Tuning a minibinder against an Actinomadura anti-sigma factor

The target is an anti-sigma factor family protein from Actinomadura.

Target sequence: MRCPHRIDVGAYALGVLAPADQTRTRIHLEGCPSCRAELADLAAVLAFLHRAAPCGCRPPDLRPRRDR

Starting minibinder sequence: SSAKRELKEYLAKVIKEEDKEWSEDDFEEILEKIPELLEELANNVSPDKAEIIKKIIRLFDYLEEAFNKKKNKKAVINKAFQLMRDILPWLEQ

Predicted structure:
Amino acid sequence: MRCPHRIDVGAYALGVLAPADQTRTRIHLEGCPSCRAELADLAAVLAFLHRAAPCGCRPPDLRPRRDR
Amino acid sequence: SSAKRELKEYLAKVIKEEDKEWSEDDFEEILEKIPELLEELANNVSPDKAEIIKKIIRLFDYLEEAFNKKKNKKAVINKAFQLMRDILPWLEQ
Repeated sequence: MRCPHRIDVGAYALGVLAPADQTRTRIHLEGCPSCRAELADLAAVLAFLHRAAPCGCRPPDLRPRRDR
Repeated sequence: SSAKRELKEYLAKVIKEEDKEWSEDDFEEILEKIPELLEELANNVSPDKAEIIKKIIRLFDYLEEAFNKKKNKKAVINKAFQLMRDILPWLEQ
């Protein structure tokens, strides 16, 4: 069963939410393990693609670590 | 493969036009076309690459949904072009 906040979690990961929606989604993430897993998965894909980009700009590596 | 070439050519064409004023209808067409090309590519690559491609498709599906809700459309457009610029070099590998 999908979490009803799935769409906002994706937009949060992509950084395209307005501030009010961003805050609401952040609060939801605190209480929803499946949404946190989705966010982590999307963030990993975004970071993977960013490292392949010719820009070479410093990625937003604002930890936490991926394990432990 | 022809699926990979088609996606690369589409991305290069659209990225070249990034600075133009995109209508909502024209931009939404891009958000629909890219997942179609990615799905075709996913059917023609190794399972490891297909898994990555499916996750990229999810990113564009989320962008399309955000765009359709009329939330922060400029940010959605900017992010979509950033993703396209990131994907193209990955396809060159």

All structures and shifts in binding described here are computed predictions, not measurements.

What happens with p.Lys79Phe and p.Pro89Lys, both in the binder's fourth helix? Lys79 lies against target Leu14 and Val16, and Pro89 against target Pro54.

Result: Predicted binding is weaker, so the starting design remains the template, the best design so far on which each variant is built. Phe79 keeps the old contacts and adds target Leu46, while Lys89 has no stable partner. Either change could be responsible.

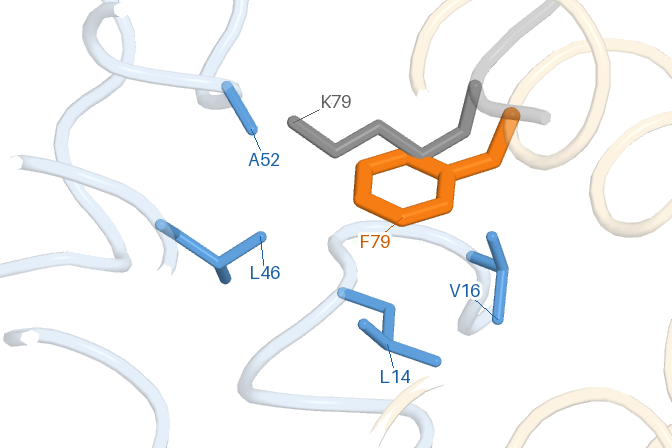
The p.Lys79Phe change near target Leu14, Val16 and Leu46, with the old side chain gray, the new one orange and target residues blue. Only one of the repeated predictions is pictured each time, with dashes for its possible hydrogen bonds; a bond that most other predictions lack is treated as absent in the text.

How does p.Lys79Arg fare alone, keeping a positive charge beside target Leu14 and Val16?

Result: It is predicted to be neutral, and the template stays. Arg79 retains both contacts and donates a hydrogen bond to the backbone of target Leu14, which may only repay the cost of shedding water.

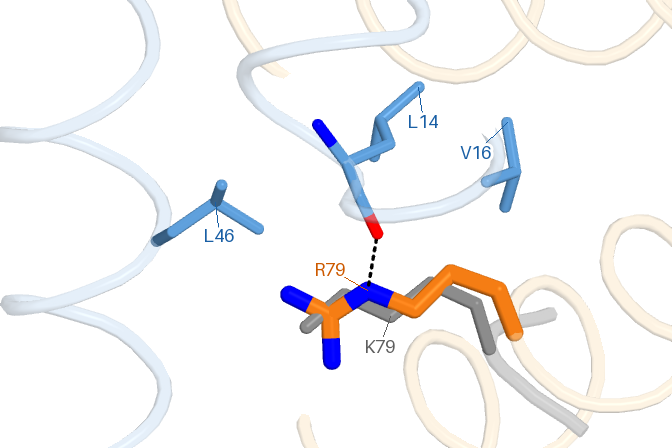
The p.Lys79Arg change beside target Leu14, Val16 and Leu46.

What about p.Leu59Tyr, p.Tyr62Leu and p.Ala75Lys together? In the binder's third helix, Leu59 sits among target Leu14, Leu42, Val45 and Leu46, while Tyr62 touches target Arg6, Ile7, Gly10 and Leu42 and hydrogen-bonds to Glu38. Ala75, in the binder's fourth helix, meets target Val16.

Result: Predicted affinity decreases sharply, and the variant is dropped. It has no reliable bound arrangement from which to read contacts. Crowding at position 59 or loss of the ring at 62 is plausible, but no change is isolated.

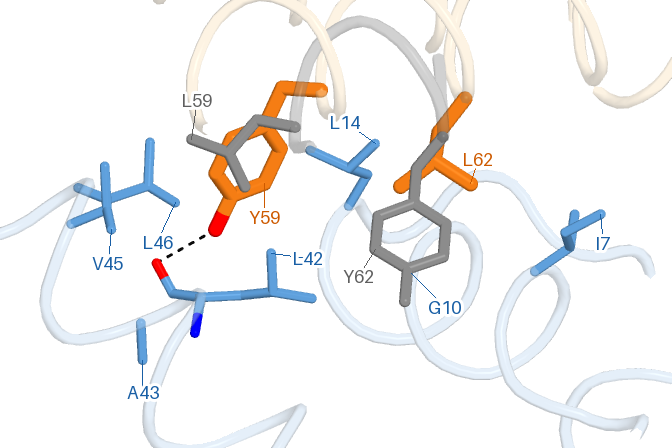
The p.Leu59Tyr and p.Tyr62Leu changes with target Ile7, Leu14, Leu42 and Val45.

What does p.Glu65Trp do in the third helix, where Glu65 forms a salt bridge with target Arg6 and touches Ile7?

Result: Predicted binding is about the same, so Glu65 stays. Trp65 touches target Ile7 but gives up the bridge, and binder Lys69 loses its contact with that isoleucine. The large ring may offset these losses, or they may matter little.

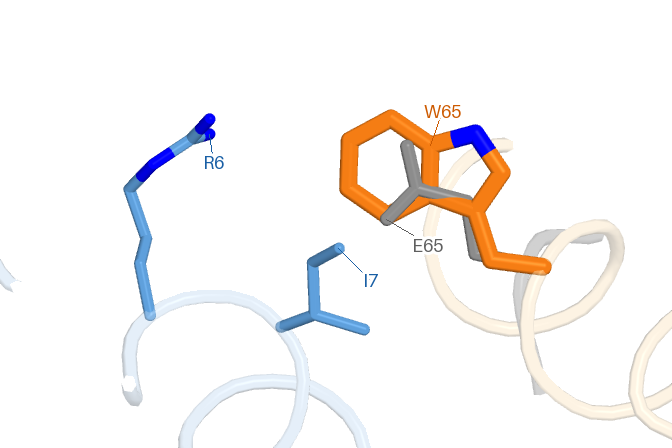
The p.Glu65Trp change next to target Arg6 and Ile7.

And p.Arg58Tyr, which replaces a third-helix arginine that forms salt bridges with target Glu38 and Asp41?

Result: This variant is a poorer predicted binder and is set aside. Tyr58 hydrogen-bonds to target Glu38 and touches Leu42, but the bridges vanish, and binder Trp90 loses target Leu49. A neutral ring probably suits this acidic patch less than a positive charge does.

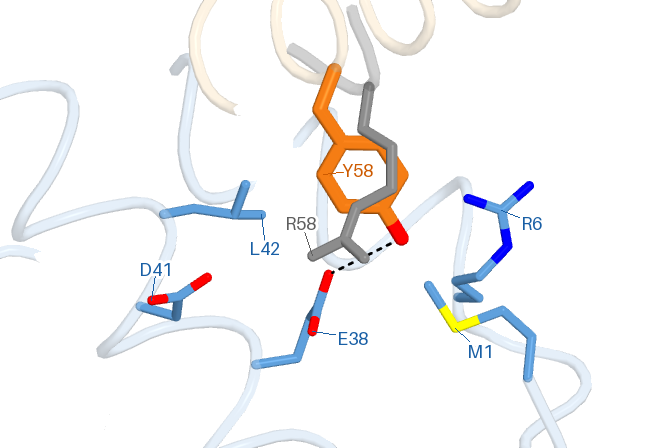
The p.Arg58Tyr change with target Glu38, Asp41 and Leu42.

How do p.Tyr62Trp and p.Leu83Tyr work together? Tyr62 spans the target surface from Ile7 to Glu38 and Leu42, while Leu83, in the binder's fourth helix, only grazes target Leu14 and Leu46.

Result: The pair is predicted to be strongly deleterious and is discarded. The binder can no longer be placed with confidence. Both side chains grow, so crowding is a reasonable guess, though it cannot be assigned to either site.

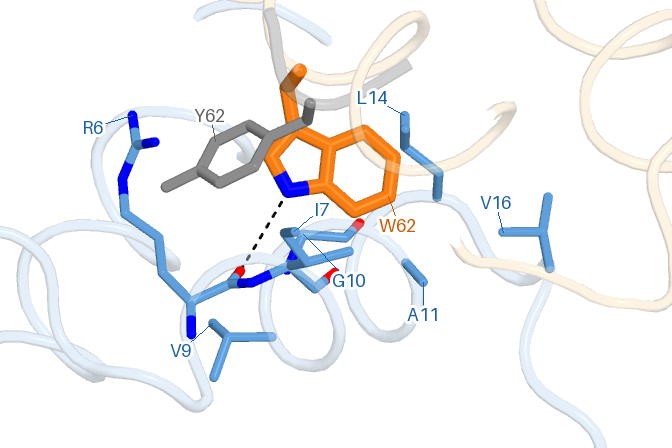
The p.Tyr62Trp change among target Arg6, Ile7, Gly10 and Leu14.

What follows from p.Ile52Phe, p.Val76Phe and p.Lys79Leu? Ile52, in the third helix, rests on target Phe48. In the fourth, Val76 touches target Val16, and Lys79 touches target Leu14 and Val16.

Result: Predicted binding is far weaker, leaving the template as it is. No trustworthy complex emerges to explain why. The new rings may be too bulky, since a hydrophobic surface still demands a matching shape.

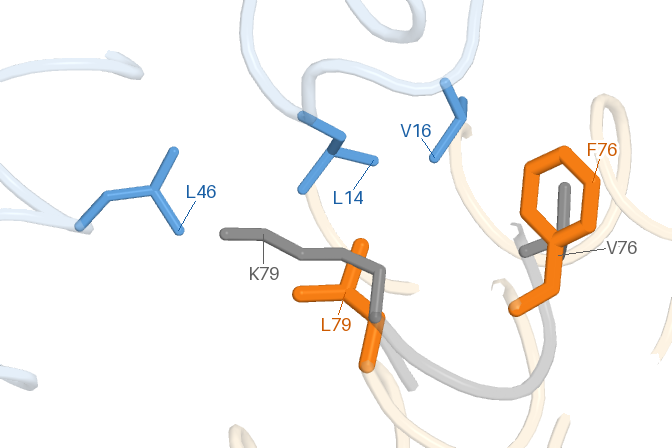
The p.Lys79Leu and p.Val76Phe changes near target Leu14, Val16 and Leu46.

What does p.Leu83Phe do by itself, given that the leucine only just reaches target Leu14 and Leu46?

Result: Predicted affinity decreases, and Leu83 is retained. Phe83 settles against target Leu14, Leu46 and Leu49, but binder Leu59, Tyr62 and Lys79 lose target Leu42, Ile7 and Leu14, respectively. The ring seems to gain its contacts by nudging the rest of the interface out of place.

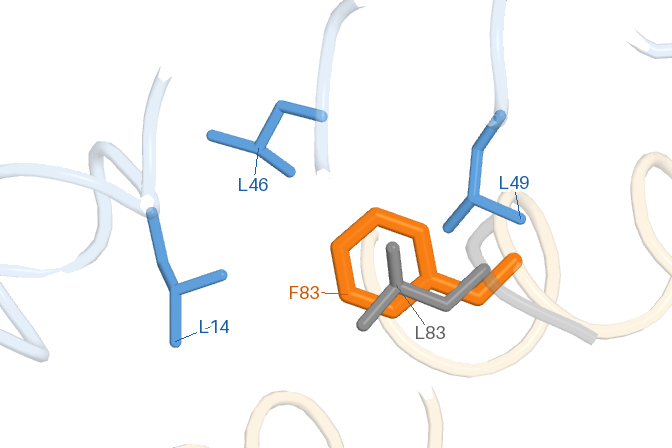
The p.Leu83Phe change facing target Leu14, Leu46 and Leu49.

How does the binder respond to p.Lys8Met, p.Lys74Arg and p.Lys79Ala? Lys8 in the first helix and Lys74 in the fourth have no lasting contact with the target, whereas Lys79 lies along target Leu14 and Val16.

Result: The combination is predicted to be neutral and is not adopted. Met8 and Arg74 remain unengaged, and Ala79 merely brushes the lysine's partners. Binder Glu65 loses its salt bridge, and binder Lys69 and Ile87 lose target Ile7 and Leu49, respectively. A long side chain at 79 appears dispensable here.

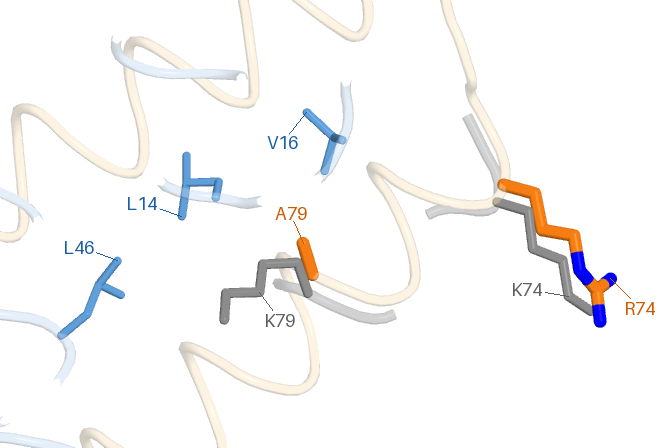
The p.Lys79Ala and p.Lys74Arg changes with target Leu14, Val16 and Leu46.

What is the effect of p.Lys55Ile, at a third-helix position that touches target Val45?

Result: Predicted affinity increases, and this variant becomes the template. Ile55 keeps target Val45 and adds Asp41 and Leu42. A branched hydrophobic side chain likely covers this largely nonpolar spot better than a flexible, charged one.

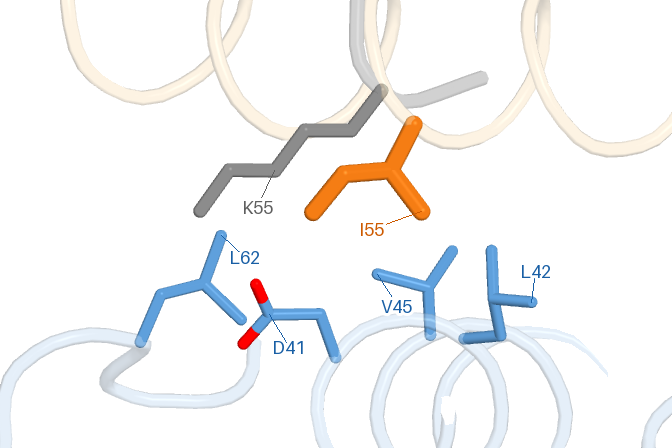
The p.Lys55Ile change against target Asp41, Leu42 and Val45.

What about p.Lys71Arg, in the loop between the third and fourth helices? Lys71 pairs with target Asp21 in the starting design but has no consistent partner in the present template.

Result: Predicted affinity is essentially unchanged, and the template keeps its lysine. Arg71 forms salt bridges with target Asp8 and Asp21, but competition from water may limit their worth.

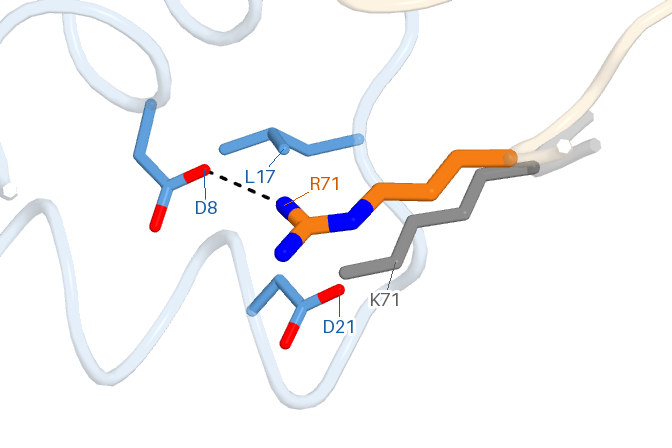
The p.Lys71Arg change near target Asp8, Leu17 and Asp21.

How do p.Tyr62Gln and p.Lys79Arg fare as a pair? Tyr62 hydrogen-bonds to target Glu38 and touches Arg6, Ile7, Gly10 and Leu42, while binder Lys79 still meets target Leu14 and Val16.

Result: The pair is predicted to be deleterious and is not kept. Gln62 hydrogen-bonds to the target backbone at Ile7, Gly10 and Ala11 but loses Arg6, Glu38 and Leu42, and binder Ile55 loses target Asp41. Arg79 again bonds to the backbone of target Leu14. Since that change is neutral alone on the earlier template, losing the tyrosine is the likelier cause.

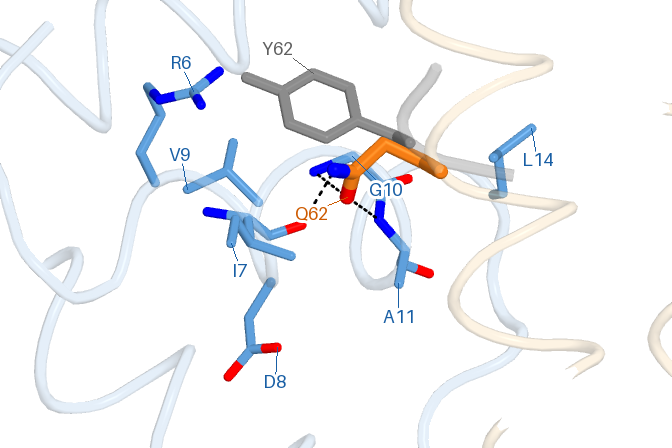
The p.Tyr62Gln change beside target Ile7, Gly10 and Ala11.

What comes of p.Ala66Leu with p.Pro89Ala? Ala66, in the third helix, hardly reaches target Val16, and Pro89 has no persistent target contact in this template.

Result: The variant is a better predicted binder, and both changes join Ile55 in the template. Leu66 rests on target Ile7 and Ala11, Ala89 skims target Ala52, Ala53 and Pro54, and binder Val76 loses target Val16. Leucine may fill a hydrophobic gap and alanine may steady the helix, but their contributions cannot be separated.

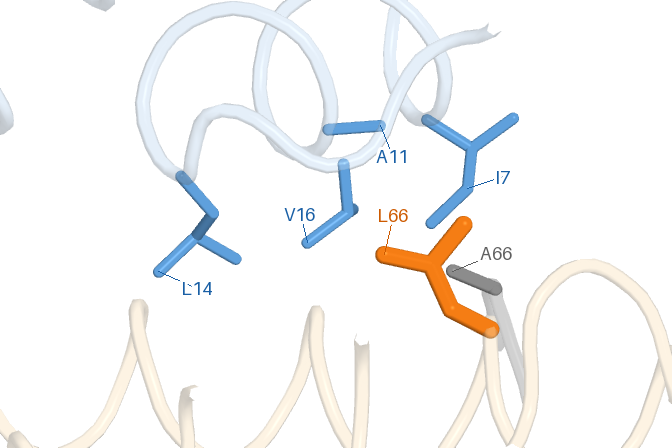
The p.Ala66Leu change with target Ile7, Ala11 and Val16.

What if p.Tyr62Asp, p.Asp86Tyr and p.Ile87Tyr are combined? Tyr62 occupies its site between target Ile7, Glu38 and Leu42, while binder Asp86 and Ile87, in the fourth helix, both touch target Leu49.

Result: Predicted binding is much weaker, and the template stands. The bound position is too uncertain to assign contacts. Asp62 would remove the ring and bring negative charge near target Glu38, though the new tyrosines could also interfere.

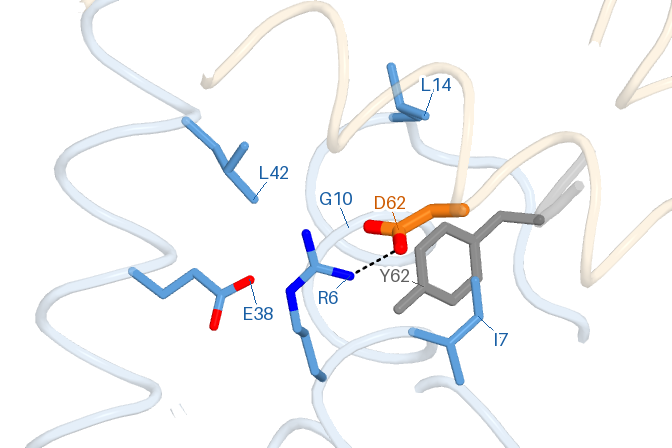
The p.Tyr62Asp change near target Arg6, Ile7, Glu38 and Leu42.

How about p.Arg58Ile, p.Leu63Ile and p.Leu83Lys? Arg58 bridges to target Glu38 and Asp41, Leu63 in the same binder helix touches target Leu14, and Leu83 now lightly brushes target Leu46 and Leu49.

Result: This is a far poorer predicted binder, and none of its changes is kept. With no dependable complex, the cause is uncertain, but removing salt bridges and putting a charge beside leucines could both be costly.

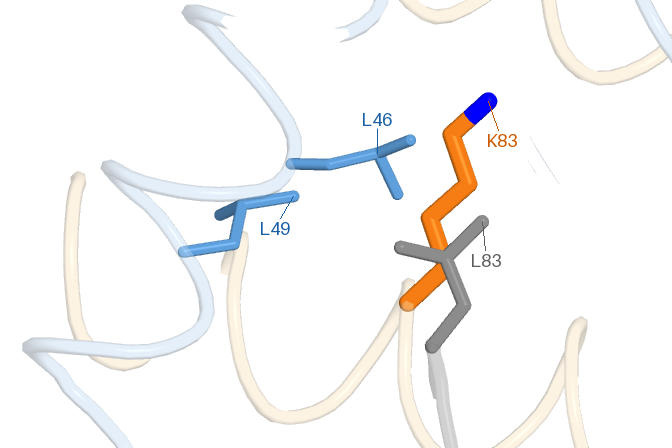
The p.Leu83Lys change, laid onto the template's pose, with target Leu46 and Leu49.

What do p.Lys71Arg, p.Lys79Arg and p.Asp86Gln do together? Here Lys71 only grazes target Asp21, Lys79 lies against target Leu14 and Val16, and Asp86 touches target Leu49.

Result: The combination is predicted to be beneficial and becomes the template. Arg71 bridges to target Asp8 and Asp21, Arg79 adds its backbone bond to target Leu14, Gln86 keeps target Leu49, and binder Ala89 settles onto target Pro54. Each arginine is neutral alone on earlier templates, so the gain may come from removing a charge beside target Leu49 or from the changes acting jointly.

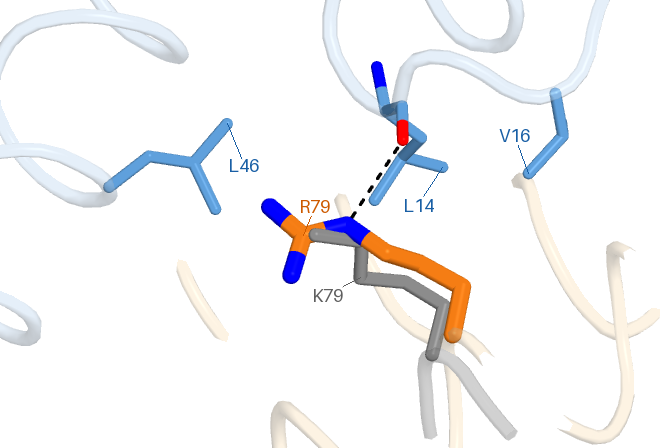
The p.Lys79Arg change with target Leu14, Val16 and Leu46.

This last variant is the best overall, carrying p.Lys55Ile, p.Ala66Leu, p.Lys71Arg, p.Lys79Arg, p.Asp86Gln and p.Pro89Ala. Its predicted binding is far stronger than the starting design's, and its interface is modelled with confidence.

Final sequence: SSAKRELKEYLAKVIKEEDKEWSEDDFEEILEKIPELLEELANNVSPDKAEIIKIIIRLFDYLEELFNKKRNKKAVINRAFQLMRQILAWLEQ

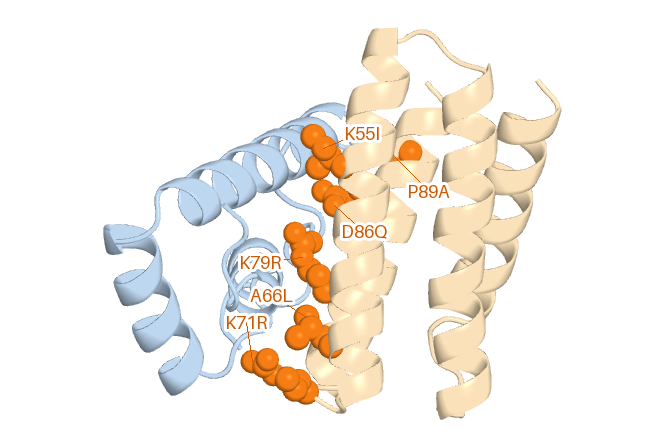
The whole final complex, with the target pale blue, the binder pale orange and side chains that differ from the start as orange spheres.

The predictions favor a binder whose third and fourth helices cover the target's hydrophobic surface, largely with aliphatic side chains. Isoleucine at binder position 55 suits target Leu42 and Val45, and leucines at 59, 63 and 66 cover target Ile7, Ala11, Leu14, Leu42 and Leu46. Binder Ile52, Ile56, Ile87 and Trp90 gather around target Phe48 and Leu49. At the target's acidic Glu38 and Asp41, the favored binder residues are arginine at 58 for charge pairing and tyrosine at 62, which offers both a broad ring and a hydrogen bond.

Binder positions 65, 71 and 79 are more tolerant. Arginines at 71 and 79 with glutamine at 86 are favored as a group, as is leucine at 66 with alanine at 89. The predictions argue against removing the charge at 58 or placing a ring at 83, and every variant that replaces Tyr62 fares worse, although always alongside other changes. They favor extending the hydrophobic fit while preserving the central contacts of Arg58, Leu59 and Tyr62.